The target is a DUF6438 domain-containing protein from Longimicrobium.

Target sequence: MIRSARTLAAAAVLLASAAGCQPASPAPAALPDGTGSASAGAAVDSLTLTRTRCYGFCPAYRVVLRPSGEVRFQQTWPDSLPEHRGTITPAQFNALVAGADATGFWTLPTLMAEDPAVCGMRRTDSPTTVVGVFGAARSHLVEDYSGCSREPAALRAWEARIDSVAGVSRWVVTPRSR

Starting minibinder sequence: GDDDDGGMSPEEKQLREQLAFAKRIVQRLQRILYDNAELISEAEYQRLMKKYQMFMRMVNKVKKALAQ

Predicted complex (target, then binder):
């Protein structure tokens, strides 16, 4: 058995700080990405919202919106339910996609909880929302963990507006205590 | 170092925190990739897969270090 105790004990430390002791200088990685000149609405093929289960009771579902106004919804927890289809207008779709710009969505890291400057303090057992805007010119998705103390209010509001415009409350099954 | 005596070393505590963090990231990336496989652009998929693989390597390295 190869039981060499030569574990690279130092290797686990350097994933984030390769070049020695970086002072607290501002990282150039703060440069904005996703600044493509193309309008986000020009080539967007879908807008998605996924709400995942949490430790308690949080209905898990996914909704997919298309430029045509097609809405596809499916709840997967607590029960796996049949897919539902609905319709919004193309103008409503475009307005939802454009709403991403006001939230900082395009510059947020995909995993907000990974970045302490973005997440702040992290509570356990909070729900997660994954919102995605996908298109040929631009694609991005953000996992919004609601246990982040610094979760942007504009992002949360935009996610709620996606739910509202898509009309998901028609289909979400929640055990209402009253 | 060689001369530190018992107690929970800061290095062991840091490794345990790193493991928990890396495992959480791996699980969420795996779910994201699975749920969005039909919609993600090739470039975005490769970027997320690369990040997933990086954290998987971190999980494995930290697990080995803690198993000592």
């Amino acid at each position: 058995m190869i039981r060499s105790a030569r574990t690279l004990a130092a290797a686990a430390v350097l994933l984030a700080s390769a070049a020695g002791c970086q002072p607290a200088s501002p990282a150039p990685a703060a440069l904005p990405d996703g600044t493509g000149s193309a309008s986000a609405g020009a080539a967007v093929d879908s807008l998605t919202l996924t709400r995942t289960r949490c430790y308690g009771f949080c209905p898990a579902y996914r909704v997919v919106l298309r430029p045509s106004g097609e809405v596809r919804f499916q709840q997967t927890w607590p029960d796996s339910l049949p897919e539902h289809r609905g319709t919004i207008t193309p103008a409503q779709f475009n307005a939802l996609v454009a709403g991403a710009d006001a939230t900082g969505f395009w510059t947020l890291p995909t995993l907000m909880a990974e970045d302490p400057a973005v997440c702040g303090m992290r509570r356990t057992d909070s729900p997660t929302t994954v919102v995605g805007v996908f298109g040929a010119a631009r694609s991005h998705l953000v996992e919004d963990y609601s246990g982040c103390s610094r979760e942007p209010a504009a992002l949360r509001a935009w996610e709620a507006r996606i739910d509202s415009v898509a009309g998901v409350s028609r289909w979400v099954v929640t055990p209402r205590s009253r | 170092g060689d001369d530190d005596d018992g107690g929970m070393s800061p290095e062991e505590k840091q490794l345990r925190e790193q493991l928990a963090f890396a495992k959480r990231i791996v699980q969420r990336l795996q779910r994201i990739l699975y749920d969005n496989a039909e919609l993600i652009s090739e470039a975005e998929y490769q970027r997320l897969m690369k990040k997933y693989q990086m954290f998987m390597r971190m999980v494995n390295k930290v697990k080995k270090a803690l198993a000592q």

All structures and changes in binding described here come from computation, not from experiment.

## Variant 1: the connecting loop

L39I edits the loop between the binder's two helices, where L39 rests against target F134. This is expected to reduce affinity greatly. The variant cannot be placed reliably on the target, so its contacts offer no explanation. Isoleucine branches closer to the backbone than leucine, which may be awkward in this loop.

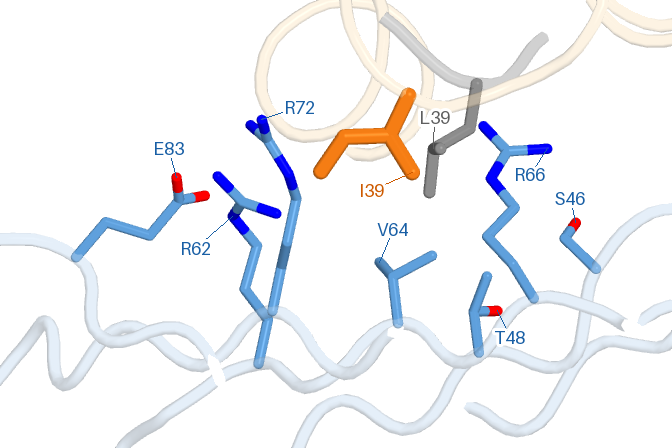
L39I near target T48, R62 and V64, with the old side chain gray, the new one orange and target residues blue. The close-ups each come from a single predicted structure, whose polar contacts are dashed; only those that persist from model to model count as bonds in the text.

## Variant 2: edits on both helices

In Q18Y+E44A+L48F, binder Q18 has no lasting contact, E44 lies against target S139 and L141, and L48 grazes target T110 and L141. The combination is predicted to reduce affinity. Its placement is uncertain, and the loss cannot be assigned to any one edit.

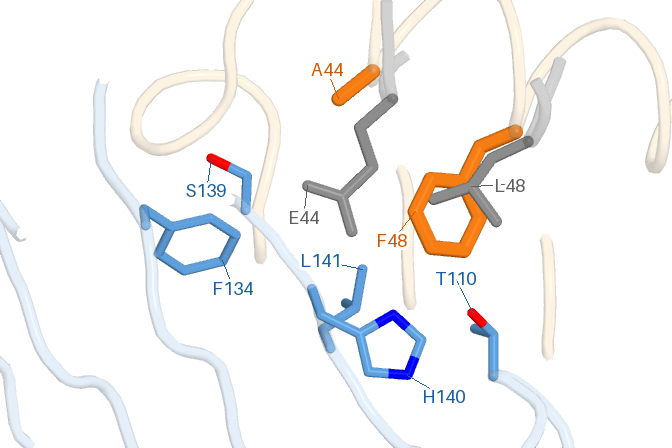
E44A and L48F, laid onto the earlier pose, near target T110, S139 and L141.

## Variant 3: acid to amide

E44Q removes the charge from the binder side chain lying against target S139 and L141. Predicted affinity is essentially unchanged. The binder shifts, and Q44 keeps the S139 contact but not L141, suggesting that the charge matters little here. The starting design remains the baseline.

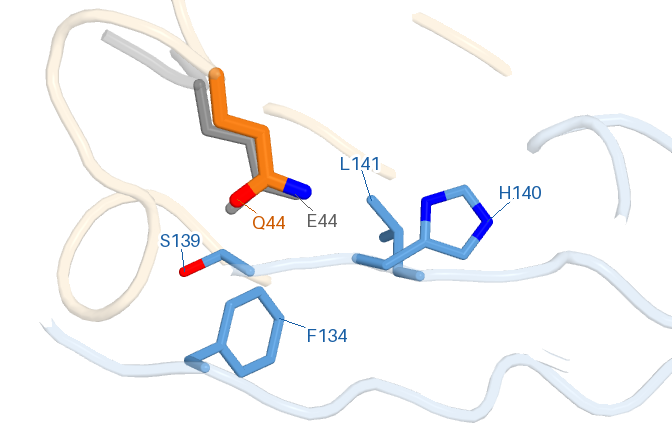
E44Q beside target S139 and L141.

## Variant 4: a charge reversal

R24D changes a residue on the binder's first helix that sits close to target R122, another positive side chain. A large enhancement of affinity is expected. D24 forms a salt bridge with R122, so the likely cause is that repulsion has become attraction.

The binder also shifts: its I25 and R28 reach target A113, R28 meets target Y145, and N36 leaves target F134. This variant becomes the baseline.

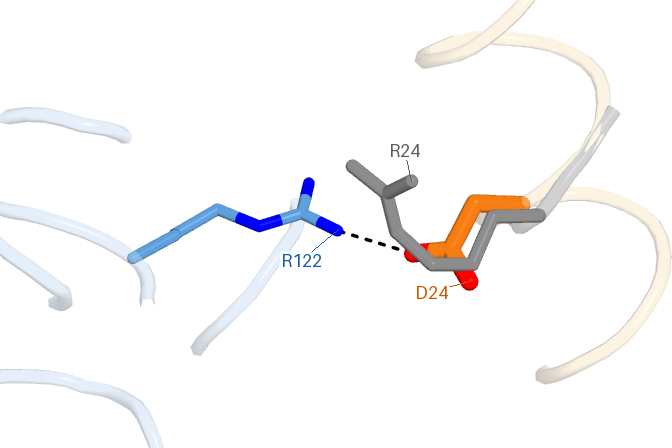
R24D beside target R122, with the old binder laid onto the new pose.

## Variant 5: position 24 and the loop

D24R+I40L+S41P replaces binder D24, which pairs with target R122; I40, which contacts target F134; and S41, which has no steady partner. Together these edits are expected to reduce affinity sharply.

L40 keeps the F134 contact, and P41 meets target F134 and S139. However, R24 again faces the like charge of R122, and the binder loses its contacts with target A113 and T110. Undoing the salt bridge is a plausible cause, although the loop edits may contribute. The baseline keeps D24.

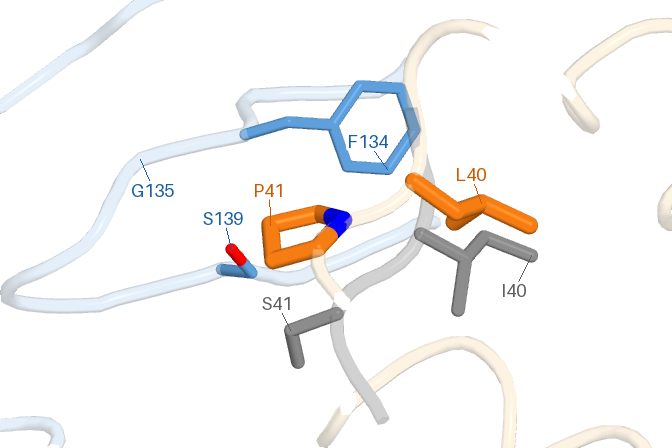
I40L and S41P near target F134 and S139.

## Variant 6: an aromatic, an amide and an arginine

L33F+D35N+K51R involves binder L33, with no lasting contact; D35, with a backbone hydrogen bond to target R62; and K51, salt-bridged to target E114. The prediction is for about the same affinity.

N35 and R51 preserve those bonds, probably because the first uses the backbone and the second keeps its positive charge. F33 only brushes target T7, while contacts between binder R31 and target T52, and binder I32 and target E143, lapse. The edits are not kept.

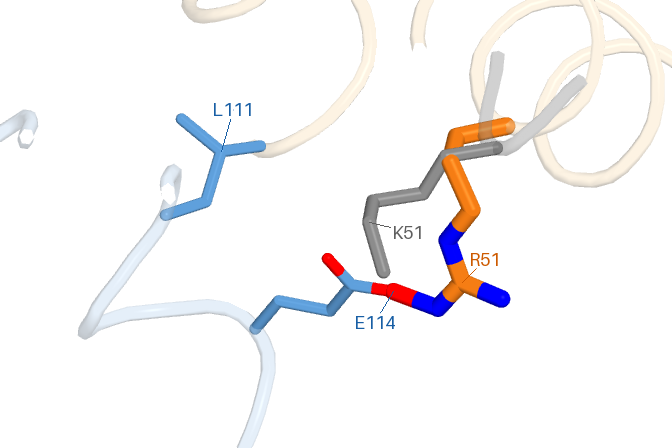
K51R near target L111 and E114.

## Variant 7: position 39 on a new baseline

L39I now enters the design carrying D24, where L39 still leans on target F134. Affinity is expected to fall. I39 maintains that contact, but binder E44 loses target S139. The altered branching may nudge the neighbouring helix, though the contacts explain little. The baseline retains L39.

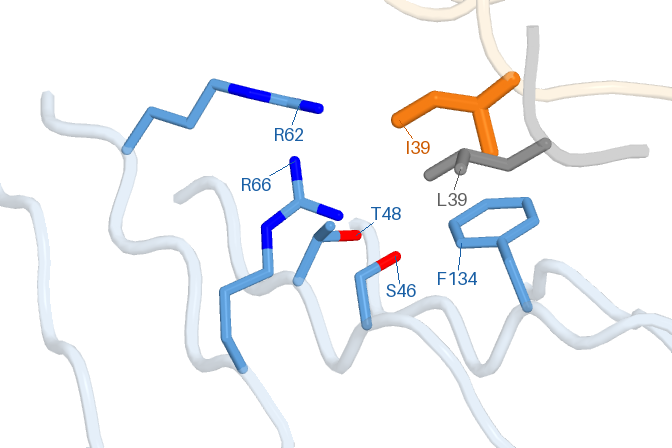
L39I near target T48, R62 and F134.

## Variant 8: leucine to threonine

L48T puts a smaller, polar residue on the binder's second helix, where L48 sits against target T110. The edit is predicted to reduce affinity.

T48 of the binder makes no steady contact, and the pose shifts. Binder R28 gains a salt bridge to target E114 and the loop region picks up contacts, but binder F21 and D24 both lose target R122, and I25 loses target A113. The leucine may therefore help hold an orientation that benefits the other helix. It stays in the baseline.

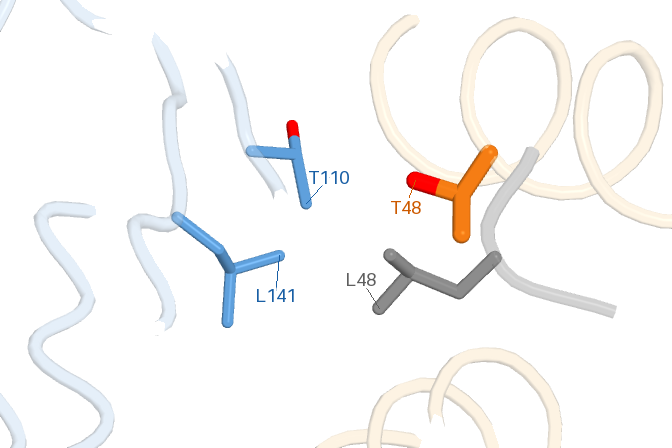
L48T near target T110 and L141.

## Variant 9: positions 28, 33, 48 and 54

R28L+L33Q+L48A+M54I includes a heavily engaged residue. Binder R28 forms a salt bridge with target E143, hydrogen-bonds to target T128 and lies against target A113 and Y145, though it is also near positive R122. Binder L48 contacts target T110, while L33 and M54 have no steady partners.

A steep drop in affinity is expected. No dependable placement emerges. Leucine cannot make the arginine's polar bonds, and alanine shortens position 48 further, so both are suspects without either being isolated.

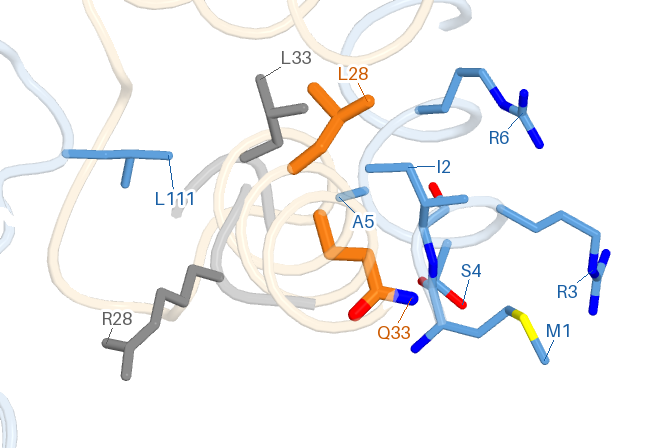
R28L and L33Q, laid onto the earlier pose, with target R3, R6 and L111 among the residues drawn.

## Variant 10: three nonpolar replacements

D5L+D35A+I40L changes binder D5, which has no lasting contact; D35, whose backbone bond is to target R62; and I40, which rests on target F134. This set is expected to enhance affinity.

The contacts do not show why. L5 remains unengaged, A35 and L40 only graze their former partners, and binder E44 loses target S139. Alanine generally favors helices more than aspartate does, which might help at position 35, but no single edit can be credited. All three join the baseline.

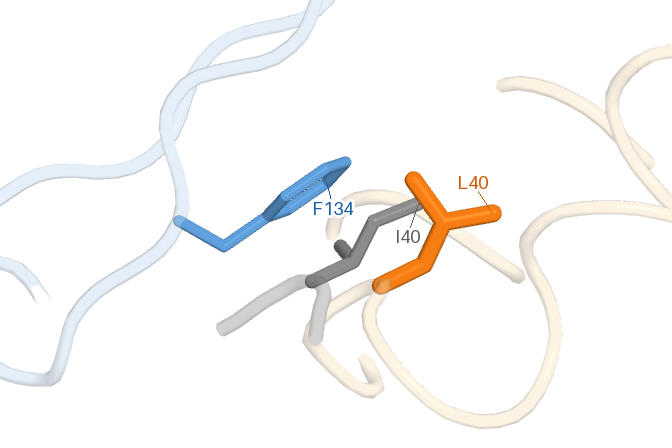
I40L beside target F134.

## Variant 11: branching and charge

In L29I+I32L+E42R+F55I, binder L29 contacts target L111, and I32 contacts target L111, L141 and E143. Binder E42 pairs with target R6, and F55 lies against target E114. The modelled result is reduced affinity.

In a shifted pose, I29 and L32 keep their partners, and L32 adds target V130. R42 loses the salt bridge, I55 scarcely reaches E114, and binder L48 leaves target T110. These losses along the second helix may outweigh the preserved hydrophobic contacts. The baseline stands.

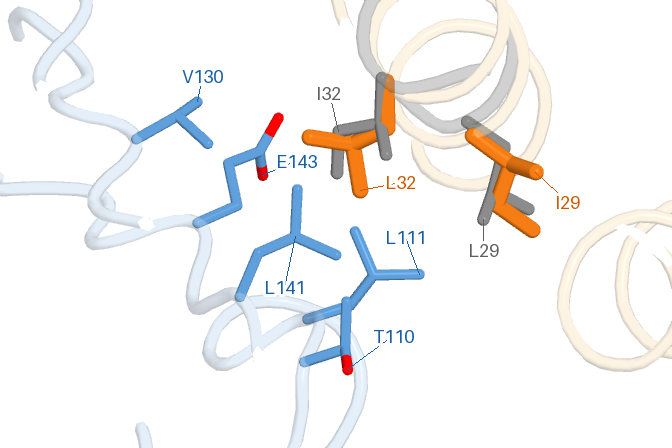
I32L and L29I near target L111, V130, L141 and E143.

## Variant 12: first helix and loop together

D24R+I25V+L39I+S41P alters binder D24, paired with target R122; I25, against target A113 and E114; L39, against target F134; and the unengaged S41. The combination is predicted to enhance affinity.

The binder shifts. R24 is still near R122 but now forms a salt bridge with target E114, as does binder R28. V25 lies against target L111 and E114. I39 moves onto target T48, R62 and V64, while P41 takes up contact with F134. In exchange, binder F21 loses its close contacts with E114 and R122, and R28 loses its hydrogen bond to target T128.

L39I alone lowered predicted affinity, as did D24R and S41P in an earlier combination. The difference is probably the new pose, which gives R24 an acidic partner and I39 another surface. All four edits enter the baseline.

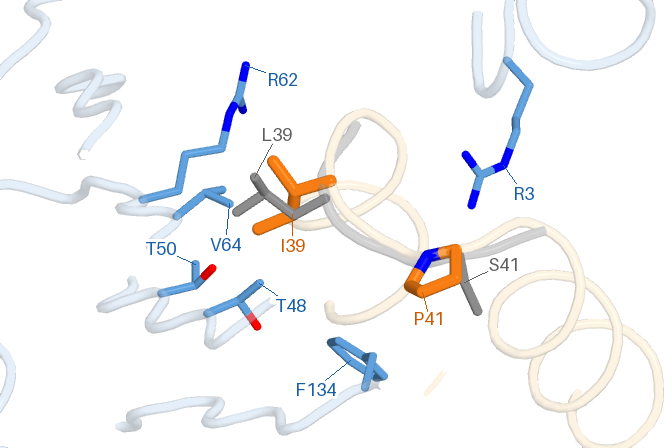
L39I and S41P near target T48, R62, V64 and F134, with the old binder laid onto the new pose.

## Variant 13: along the first helix

R24K+L29M+A35F+N36V replaces binder R24, bridged to target E114; L29, against target L111; A35, lightly touching target T50 and R62; and N36, hydrogen-bonded to T50. Affinity is expected to decline greatly. The variant's position is too uncertain to read contacts from. Valine cannot supply a side-chain hydrogen bond and phenylalanine may crowd position 35, but these explanations are tentative.

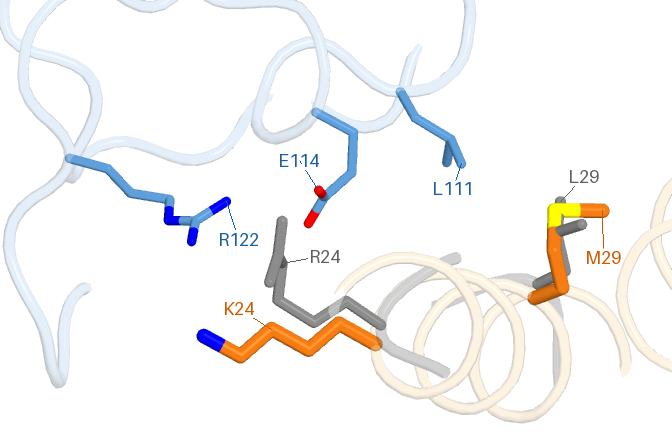
R24K and L29M, laid onto the earlier pose, near target L111, E114 and R122.

## Variant 14: adding a hydroxyl

A35T enlarges a binder residue that just skims target T50 and R62. Little change in affinity is predicted. T35 makes the same faint contacts, suggesting that the site accepts a small polar group without using it. The baseline keeps alanine.

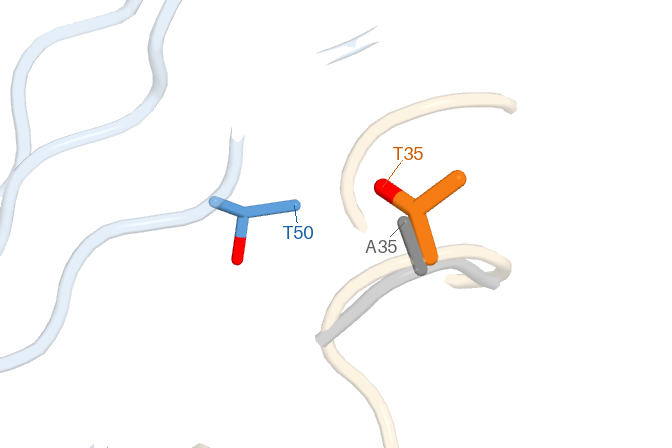
A35T beside target T50.

## Variant 15: positions 21, 36 and 37

In F21K+N36D+A37S, binder F21 grazes target E114, N36 hydrogen-bonds to target T50, and A37 makes a backbone hydrogen bond to target R3. These edits are expected to reduce affinity substantially.

The binder adopts a different pose. K21 has no steady partner, D36 and S37 form backbone hydrogen bonds with target R62, and S37 also bonds to target R72. The new bonds apparently fail to make up for the arrangement they replace, and the edits are dropped.

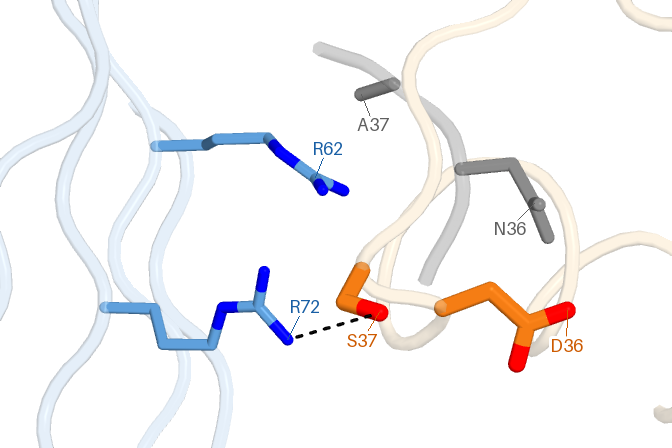
A37S and N36D near target R62 and R72, with the old binder laid onto the new pose.

## Variant 16: two tyrosines and a glutamine

V25Y+I39Y+L40Q changes three aliphatic binder residues: V25 against target L111 and E114, I39 against target T48, R62 and V64, and L40 against target F134. The predicted loss of affinity is large. No reliable pose is found. The tyrosines may be too bulky, and glutamine may suit the aromatic F134 less well than leucine.

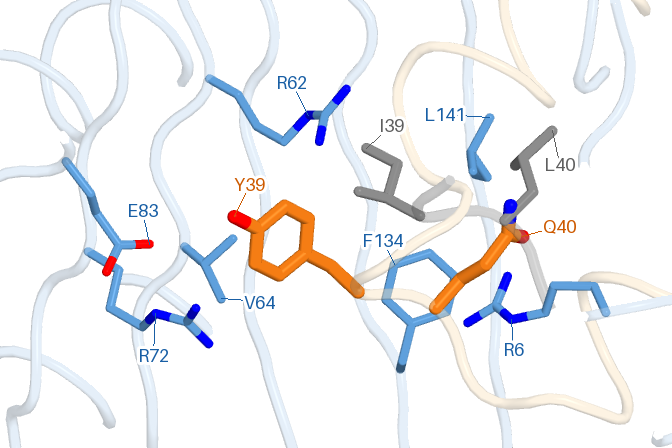
I39Y and L40Q near target R62, V64 and F134.

## Variant 17: lightly contacting residues

F21L+E38R+L48A edits binder residues with only glancing contacts: F21 with target E114, E38 with target R62, and L48 with target T110 and L141. The variant is expected to reduce affinity markedly.

It sits in a different pose, with L21 and A48 disengaged and R38 making a backbone hydrogen bond to R62. Placing a positive charge near that arginine, or shrinking side chains that help orient the binder, could be responsible.

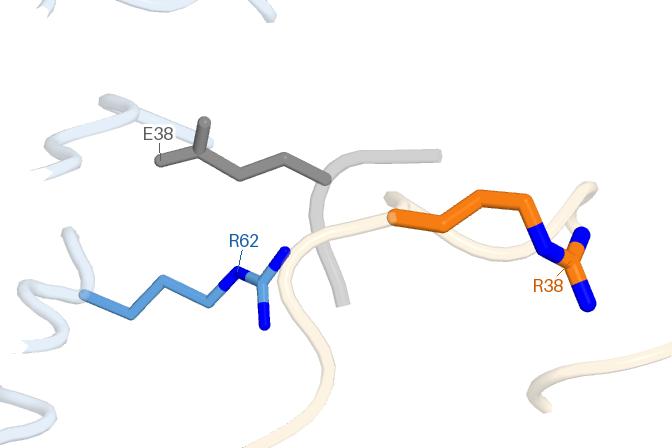
E38R beside target R62, with the old binder laid onto the new pose.

## What the predictions favor

The best design overall is variant 12, which differs from the start by D5L+I25V+D35A+L39I+I40L+S41P, with position 24 back at arginine. Its modelled interface is confident, and its predicted affinity is far higher than that of the starting design.

Final sequence: GDDDLGGMSPEEKQLREQLAFAKRVVQRLQRILYANAEILPEAEYQRLMKKYQMFMRMVNKVKKALAQ

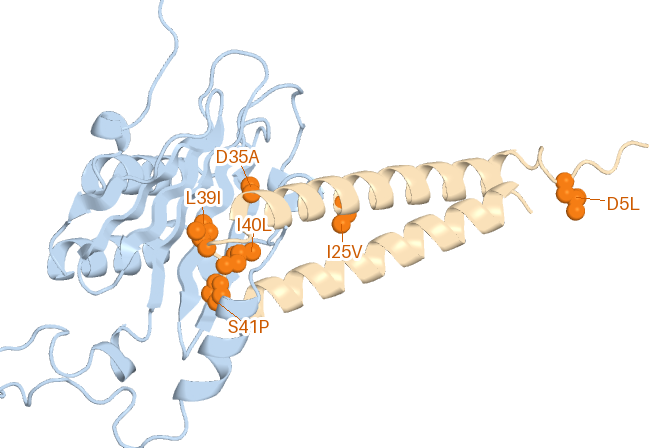
The final complex, with the target pale blue, the binder pale orange and side chains that differ from the start as orange spheres.

On the first helix, the predictions favor charges matched to the pose. Binder R28 bridges to target E114 and E143. Position 24 suits aspartate when it faces target R122, while arginine appears to work when it can also reach E114. Aliphatic residues at binder positions 25, 29 and 32 cover target L111 and L141.

Around the loop, the favored design uses N36 to hydrogen-bond to target T50, I39 to cover target T48, R62 and V64, and L40, P41 and E44 to meet target F134. Target R3 is held by the binder's A37 backbone, acidic E42 and aromatic Y45. Binder position 35 tolerates alanine or threonine, and leucine is preferred at 48.

The predictions argue against shrinking binder L48, or introducing L39I without the edits that accompany it in the best design. More tentatively, since these were tried only in combinations, they discourage replacing binder R28 or N36, placing bulky aromatics at 25, 35 or 39, and turning the acids at 38 or 42 into arginine near the target's own arginines.